Client: The target is a GNAT family acetyltransferase from Bacillaceae.

Target sequence: MNVEKWYKGDDLQEIIQMIRETICDDDCSPYSEKQREAWAAGFLDTQGLCERLKKSSTWVVRENGRVIGLGSLYKDVVDLLYVHKYSRRRGVASLLLHKLMEEAVQQRRCLLTTEASFPAVPFFESHGFAAVAEQTKVVRGISIKNVQMCKEWHNEDDPRVKNSIKN

Starting binder: MSRAERAIRELAEILAEFRRAVERGASEEELTAIFARGLRAARRGQRLFKRLGAPPEELDQLVVIFMQAWNKHRAQ

Here is the predicted structure of the unmutated complex.
């Protein structure tokens, strides 16, 4: 498994397919099929996704030449974090999140926020994020709930910042 | 003014400060500092309401609004 910085538009169709499969093919999801389809439809805008990834610090994990995970950091926001559904529970999400937290420290950020799906909340909590607020978003006329989460630290020569990255 | 009312007022004032700073084009550093103060105030308020057994709805709605203001700005 290799963690690589993503450049340009390479693998964009593969990334879109992985994200949409991850959203739509989750039988254990607390979200309805209609909610998942509405959320996934936002990734059909190939140019919009490309620009979203280009403006971010974007990283992929590959195995055997295939993209199995994607993570992106936009300013203080963990914007995207997706792992191929057949590659879950192999540490791919943790690898990506650690890379994004390292990047945030390198950029001199003092906090991170994210909008986590309900199944993702325990994962983020295990990495030092705290739930702040549940919110409802309306996507293509469909109400979808998720959780606003945050992690805060002190930069530069602060042992707590270094320890927070390990978590 | 009760402690609960002060917590709501404090967060509302930080939200107003954030919105004004966005309108005047404040630096990313300044906006992040205001937001961090608001996050800490929100979390203190939530702990206070829990300790008091106070109805959380007004504070929780304000916290949602505050977080949405941050996310809207960052998405631009």
């Amino acid at each position: 498994m290799n963690v690589e910085k993503w450049y340009k538009g390479d693998d964009l169709q593969e990334i879109i397919q992985m994200i949409r499969e991850t959203i739509c093919d989750d039988d254990c999801s607390p979200y309805s099929e209609k909610q998942r389809e509405a959320w996934a439809a936002g990734f059909l805008d190939t140019q919009g996704l490309c620009e979203r990834l280009k403006k971010s610090s974007t990283w992929v994990v590959r195995e055997n030449g295939r993209v199995i995970g994607l993570g992106s950091l936009y300013k203080d926001v963990v914007d995207l974090l997706y792992v191929h559904k057949y590659s879950r529970r192999r540490g791919v999400a943790s690898l990506l999140l650690h890379k994004l937290m390292e990047e945030a420290v390198q950029q001199r950020r003092c906090l991170l926020t994210t909008e986590a799906s309900f199944p993702a909340v325990p994962f983020f909590e295990s990495h030092g994020f705290a739930a702040v607020a549940e919110q409802t978003k309306v996507v293509r006329g469909i109400s979808i709930k998720n959780v606003q989460m945050c992690k805060e630290w002190h930069n530069e020569d602060d042992p707590r910042v270094k320890n927070s990255i390990k978590n | 003014m009760s402690r609960a009312e002060r917590a709501i007022r404090e967060l509302a004032e930080i939200l107003a400060e954030f919105r004004r700073a966005v309108e005047r084009g404040a630096s990313e550093e300044e906006l992040t500092a205001i937001f961090a103060r608001g996050l800490r105030a929100a979390r203190r308020g939530q702990r206070l309401f829990k300790r008091l057994g106070a109805p959380p709805e007004e504070l929780d709605q304000l916290v949602v609004i505050f977080m949405q203001a941050w996310n809207k700005h960052r998405a631009q």

All structures and outcomes here are computed predictions, not measurements. What do the binder substitutions L39I and R74G do?

Consultant: They make a poorer predicted binder, so the start remains the reference, our best design so far. I39 keeps leucine's contacts with target V132 and C150, but G74 loses arginine's salt bridge to target D76 and its packing against K75. That loss may be the cause, though the substitutions are not separated.

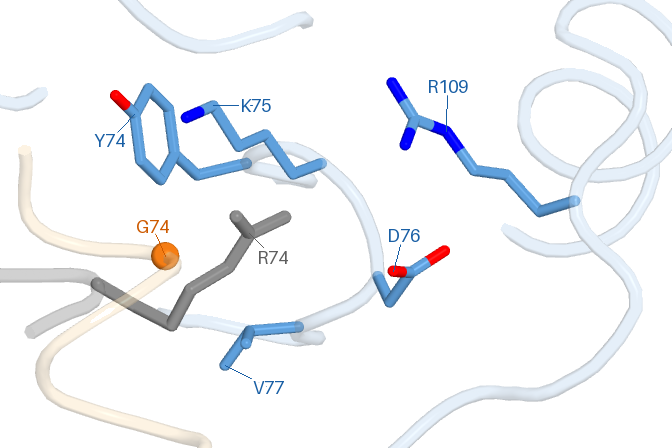
R74G near target K75, D76 and R109, with the old side chain gray, the new one orange and target residues blue. The close-ups each come from a single predicted structure, whose polar contacts are dashed; the text follows the consensus of the predictions, so the two can differ.

Client: What about R43T with W70L?

Consultant: This mutant is a far poorer predicted binder, with no reliable placement on the target. In the reference, R43 only grazes the target, while W70 rests against target D76. Losing the broad aromatic ring is a plausible cause, but either substitution could contribute.

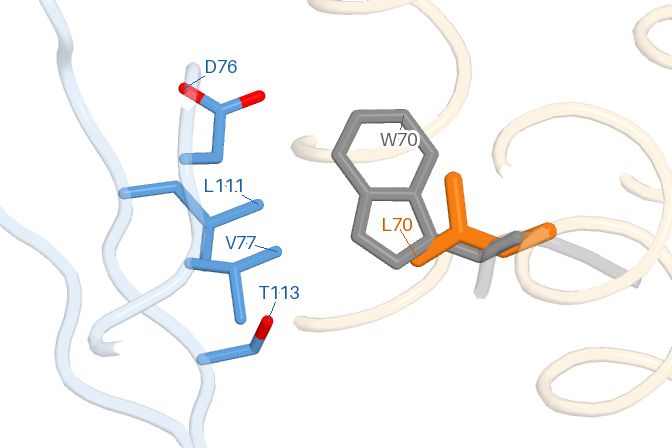
W70L near target D76, L111 and T113.

Client: And D60Q with N71R?

Consultant: The pair gives a better predicted binder and becomes the reference. N71 hydrogen-bonds to target E115; the longer, positive arginine forms salt bridges with both D79 and E115 and lies against V77. That seems to outweigh repulsion from nearby target R52. Q60 adds only light contact with target V132 and A133, but may share the credit.

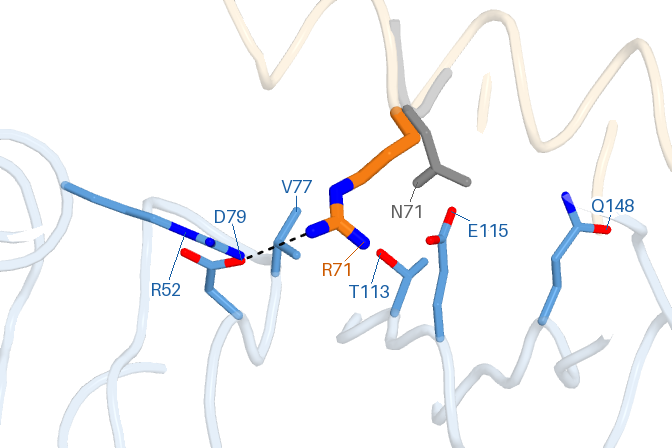
N71R among target R52, V77, D79 and E115.

Client: How does A36Y fare?

Consultant: It is a poorer predicted binder. Alanine brushes target L111 and E152, whereas tyrosine settles against L111, as binder L39 now does too. These added contacts don't explain the decline.

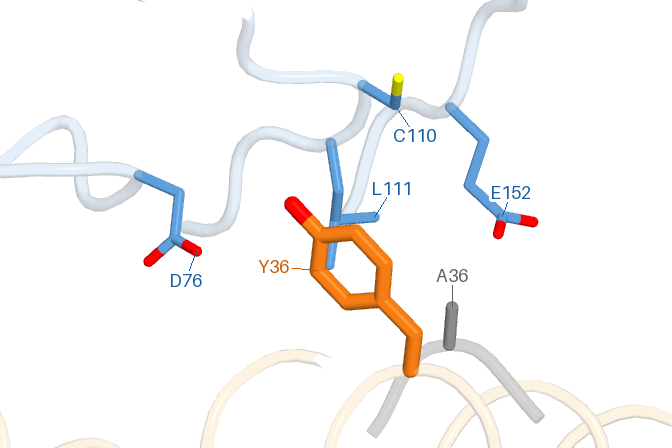
A36Y near target C110, L111 and E152.

Client: What happens with M67S and Q76M?

Consultant: A far poorer predicted binder results. M67 lies against target V132 and Q148, and the short, polar serine keeps only Q148. M76, at the binder's tip, just skims target Y74 and K75. Lost hydrophobic packing at 67 is the likelier explanation.

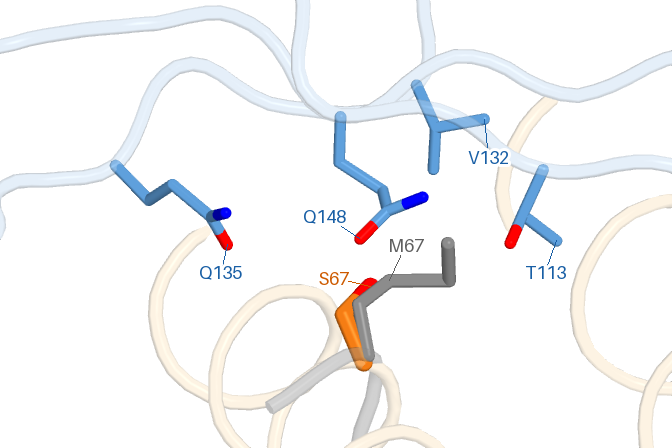
M67S near target V132 and Q148.

Client: And E28D with H73S?

Consultant: This is a better predicted binder, and both substitutions join the reference. D28 keeps the negative charge and a faint contact with target K75, and also brushes R109. Position 73 has no consistent target contact either way. Elsewhere, binder V64 gains a backbone hydrogen bond to target Q148, so the benefit may be indirect.

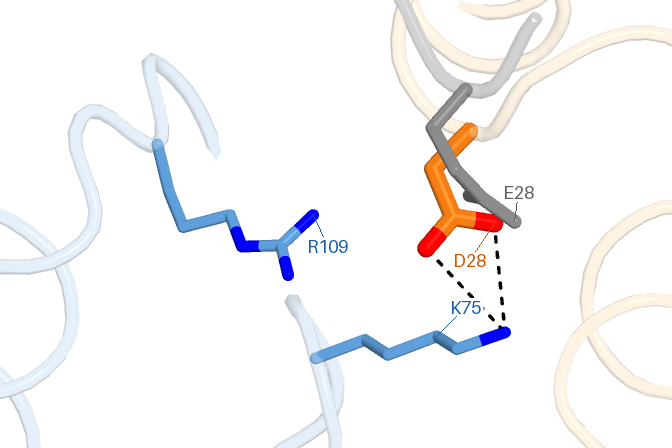
E28D near target K75 and R109.

Client: What does V64A do?

Consultant: It yields a poorer predicted binder. The backbone hydrogen bond to target Q148 survives, and binder V63 gains packing against target V132, so the contacts offer no clear reason.

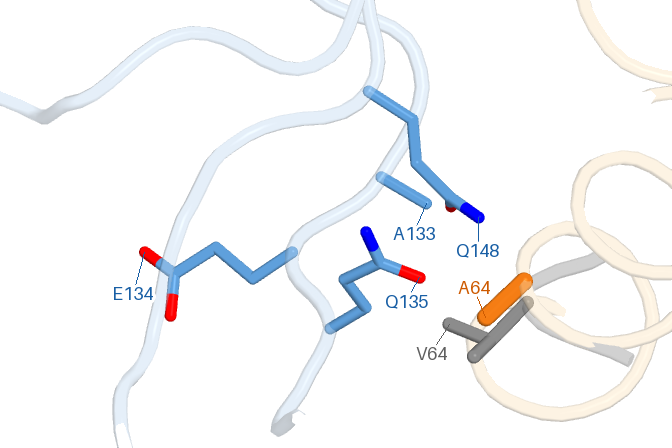
V64A near target A133, Q135 and Q148.

Client: How about A36N with R71Y?

Consultant: Together they make a poorer predicted binder. Y71 lies along target V77, T113, T114 and E115 and hydrogen-bonds to the T114 backbone, but gives up arginine's salt bridges. N36 makes only glancing contacts, and binder R40 loses its bridge to target E152. Charge pairing may matter more here than added packing.

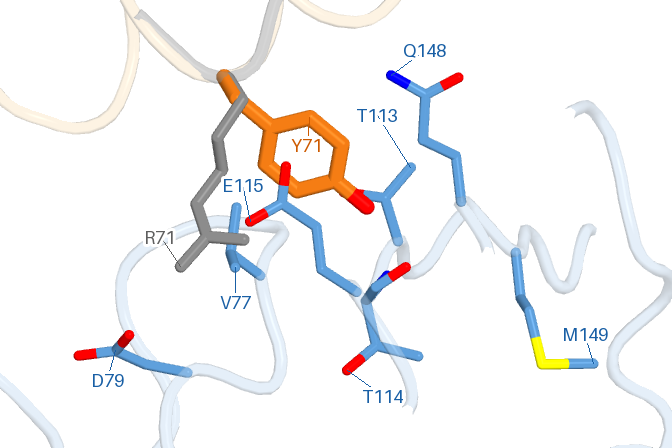
R71Y near target V77, D79, T114 and E115.

Client: And Q60M?

Consultant: Predicted binding is about the same, so the reference keeps Q60. Methionine turns a light touch on target A133 into packing, while binder V64 loses its hydrogen bond to target Q148. The two effects may cancel.

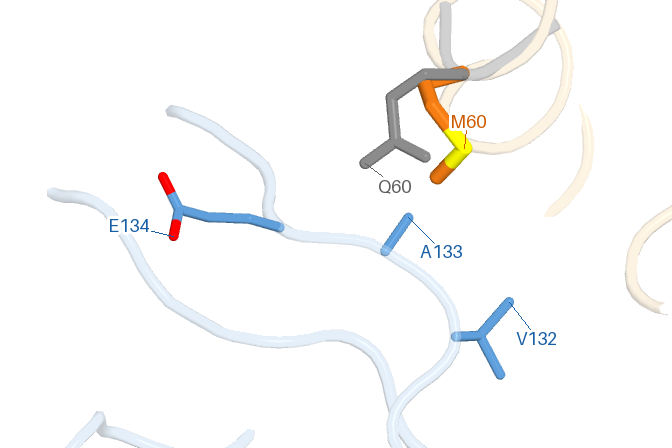
Q60M near target V132, A133 and E134.

Client: What about T32W with Q60M?

Consultant: That mutant is a far poorer predicted binder and cannot be placed with confidence. Since Q60M alone changes little, T32W is the likely cause. Threonine hydrogen-bonds to target D76 and sits against L111, where a bulky tryptophan may not fit.

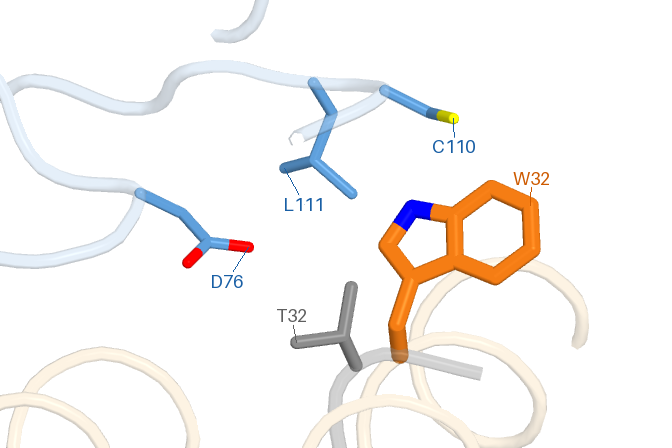
T32W near target D76, C110 and L111.

Client: How do R43G and Q46M fare?

Consultant: They produce a poorer predicted binder. Methionine cannot replace glutamine's hydrogen bond to the backbone of target V132. Glycine drops arginine's light contacts and may loosen the helix. Binder L39 also loses packing against target E152, and binder V64 its bond to target Q148, so several losses could contribute.

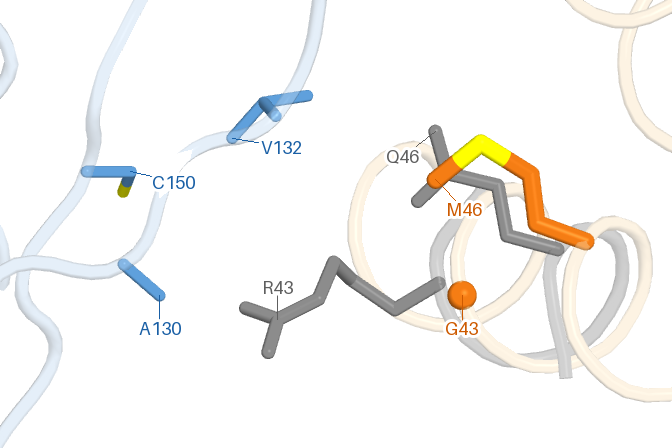
R43G and Q46M near target A130, V132 and C150.

Client: What does A36K do?

Consultant: It gives a better predicted binder, which becomes the reference. Lysine packs against target C110 and L111, where alanine hardly reaches the surface. Binder V63 gains packing against target A133, although binder R40 loses its bridge to target E152. Binder R74 also no longer sits close to the like-charged target K75. Tyrosine reaches L111 too, so lysine's advantage may lie in its flexibility or charge.

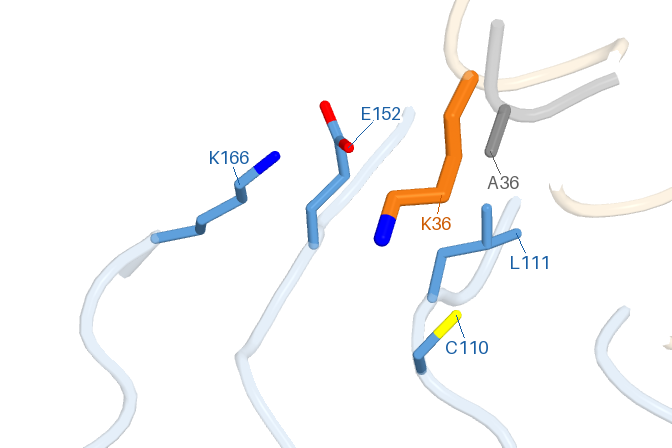
A36K near target C110, L111 and E152.

Client: And R43H?

Consultant: The mutant is a comparable predicted binder, and R43 stays. In this reference, arginine forms a salt bridge with target E152, while histidine makes no lasting contact. That bridge appears dispensable.

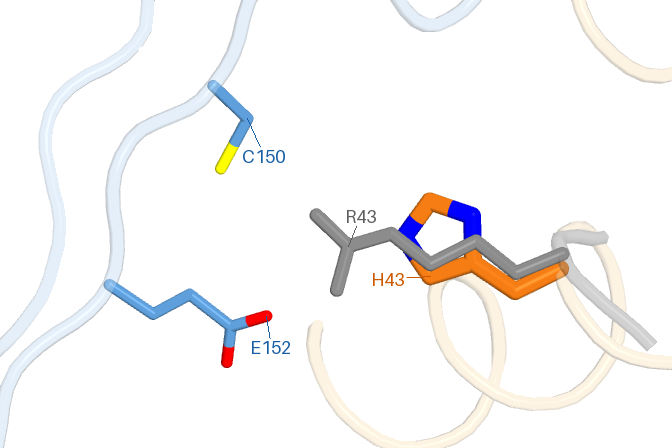
R43H near target C150 and E152.

Client: What happens with L39F?

Consultant: The result is a poorer predicted binder. Both side chains rest on target V132 and C150. Binder R40 regains its bridge to target E152, but binder V63 loses its packing against target A133. The larger ring may shift how the helices sit.

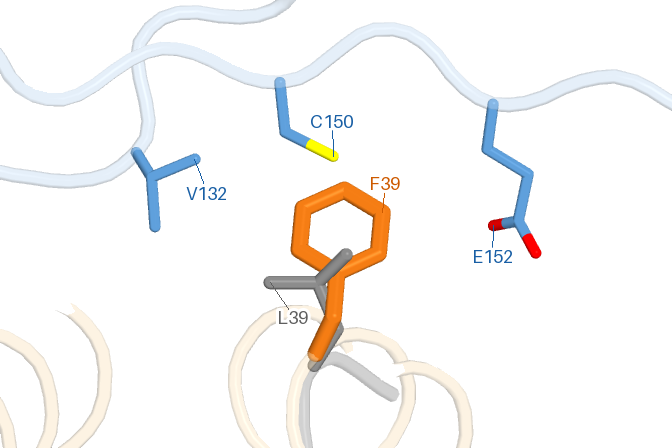
L39F near target V132, C150 and E152.

Client: How about M67Q with R74K?

Consultant: They make a far poorer predicted binder, with no dependable bound arrangement. Glutamine puts a polar amide where methionine meets target V132. Lysine keeps the charge but may not reproduce arginine's fit, which includes a salt bridge to target D76 and packing against V77. Either or both could be responsible.

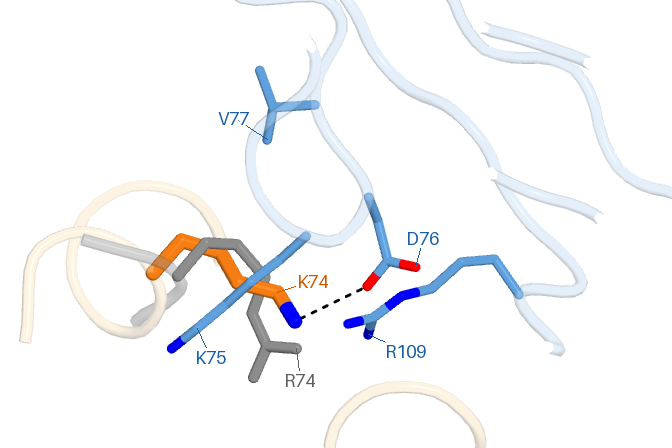
R74K near target K75, D76, V77 and R109.

Client: And R43Y?

Consultant: It is neither a better nor a poorer predicted binder, so the reference stands. Tyrosine trades the salt bridge with target E152 for packing against V132, while binder R40 takes over that bridge, perhaps compensating.

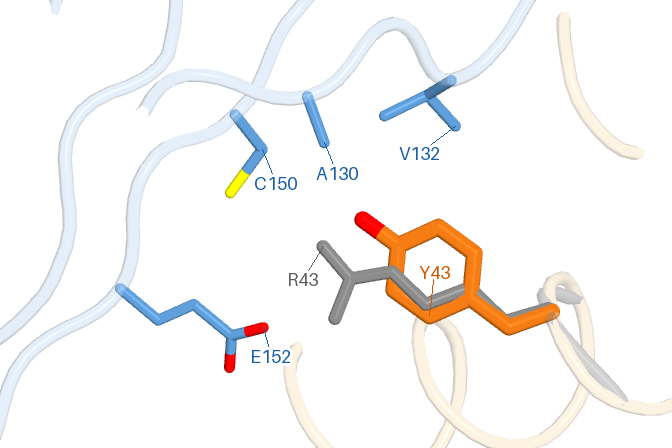
R43Y near target V132, C150 and E152.

Client: Which design is best overall?

Consultant: The one carrying E28D, A36K, D60Q, N71R and H73S. It is a far better predicted binder than the start, with a confidently modelled interface.

Final sequence: MSRAERAIRELAEILAEFRRAVERGASDEELTAIFKRGLRAARRGQRLFKRLGAPPEELQQLVVIFMQAWRKSRAQ

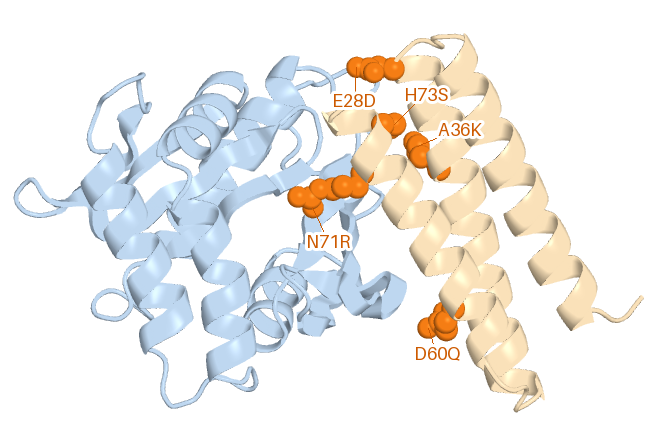
The final complex, with the target pale blue, the binder pale orange and side chains that differ from the start as orange spheres.

Client: What does this target want from a binder?

Consultant: The predictions favor two helices laying hydrophobic side chains across the target's strands. Binder F35 and W70 cover target L111 and T113, while binder L39 and M67 meet at target V132. Valine is preferred to alanine at binder position 64, and lysine to alanine or tyrosine at 36.

Around that patch, they favor matched polar partners: arginine at 71 for target D79 and E115, arginine at 74 for target D76, aspartate at 28 for target R109, and glutamine at 46 for the target's V132 backbone. These preferences come from paired substitutions, so they are less certain. Binder positions 43 and 60 tolerate the single substitutions tried.

The predictions argue against bulky rings at 32, 36 and 39 and, more tentatively, against a polar residue at 67, a smaller one at 70, or replacing the arginines at 71 and 74.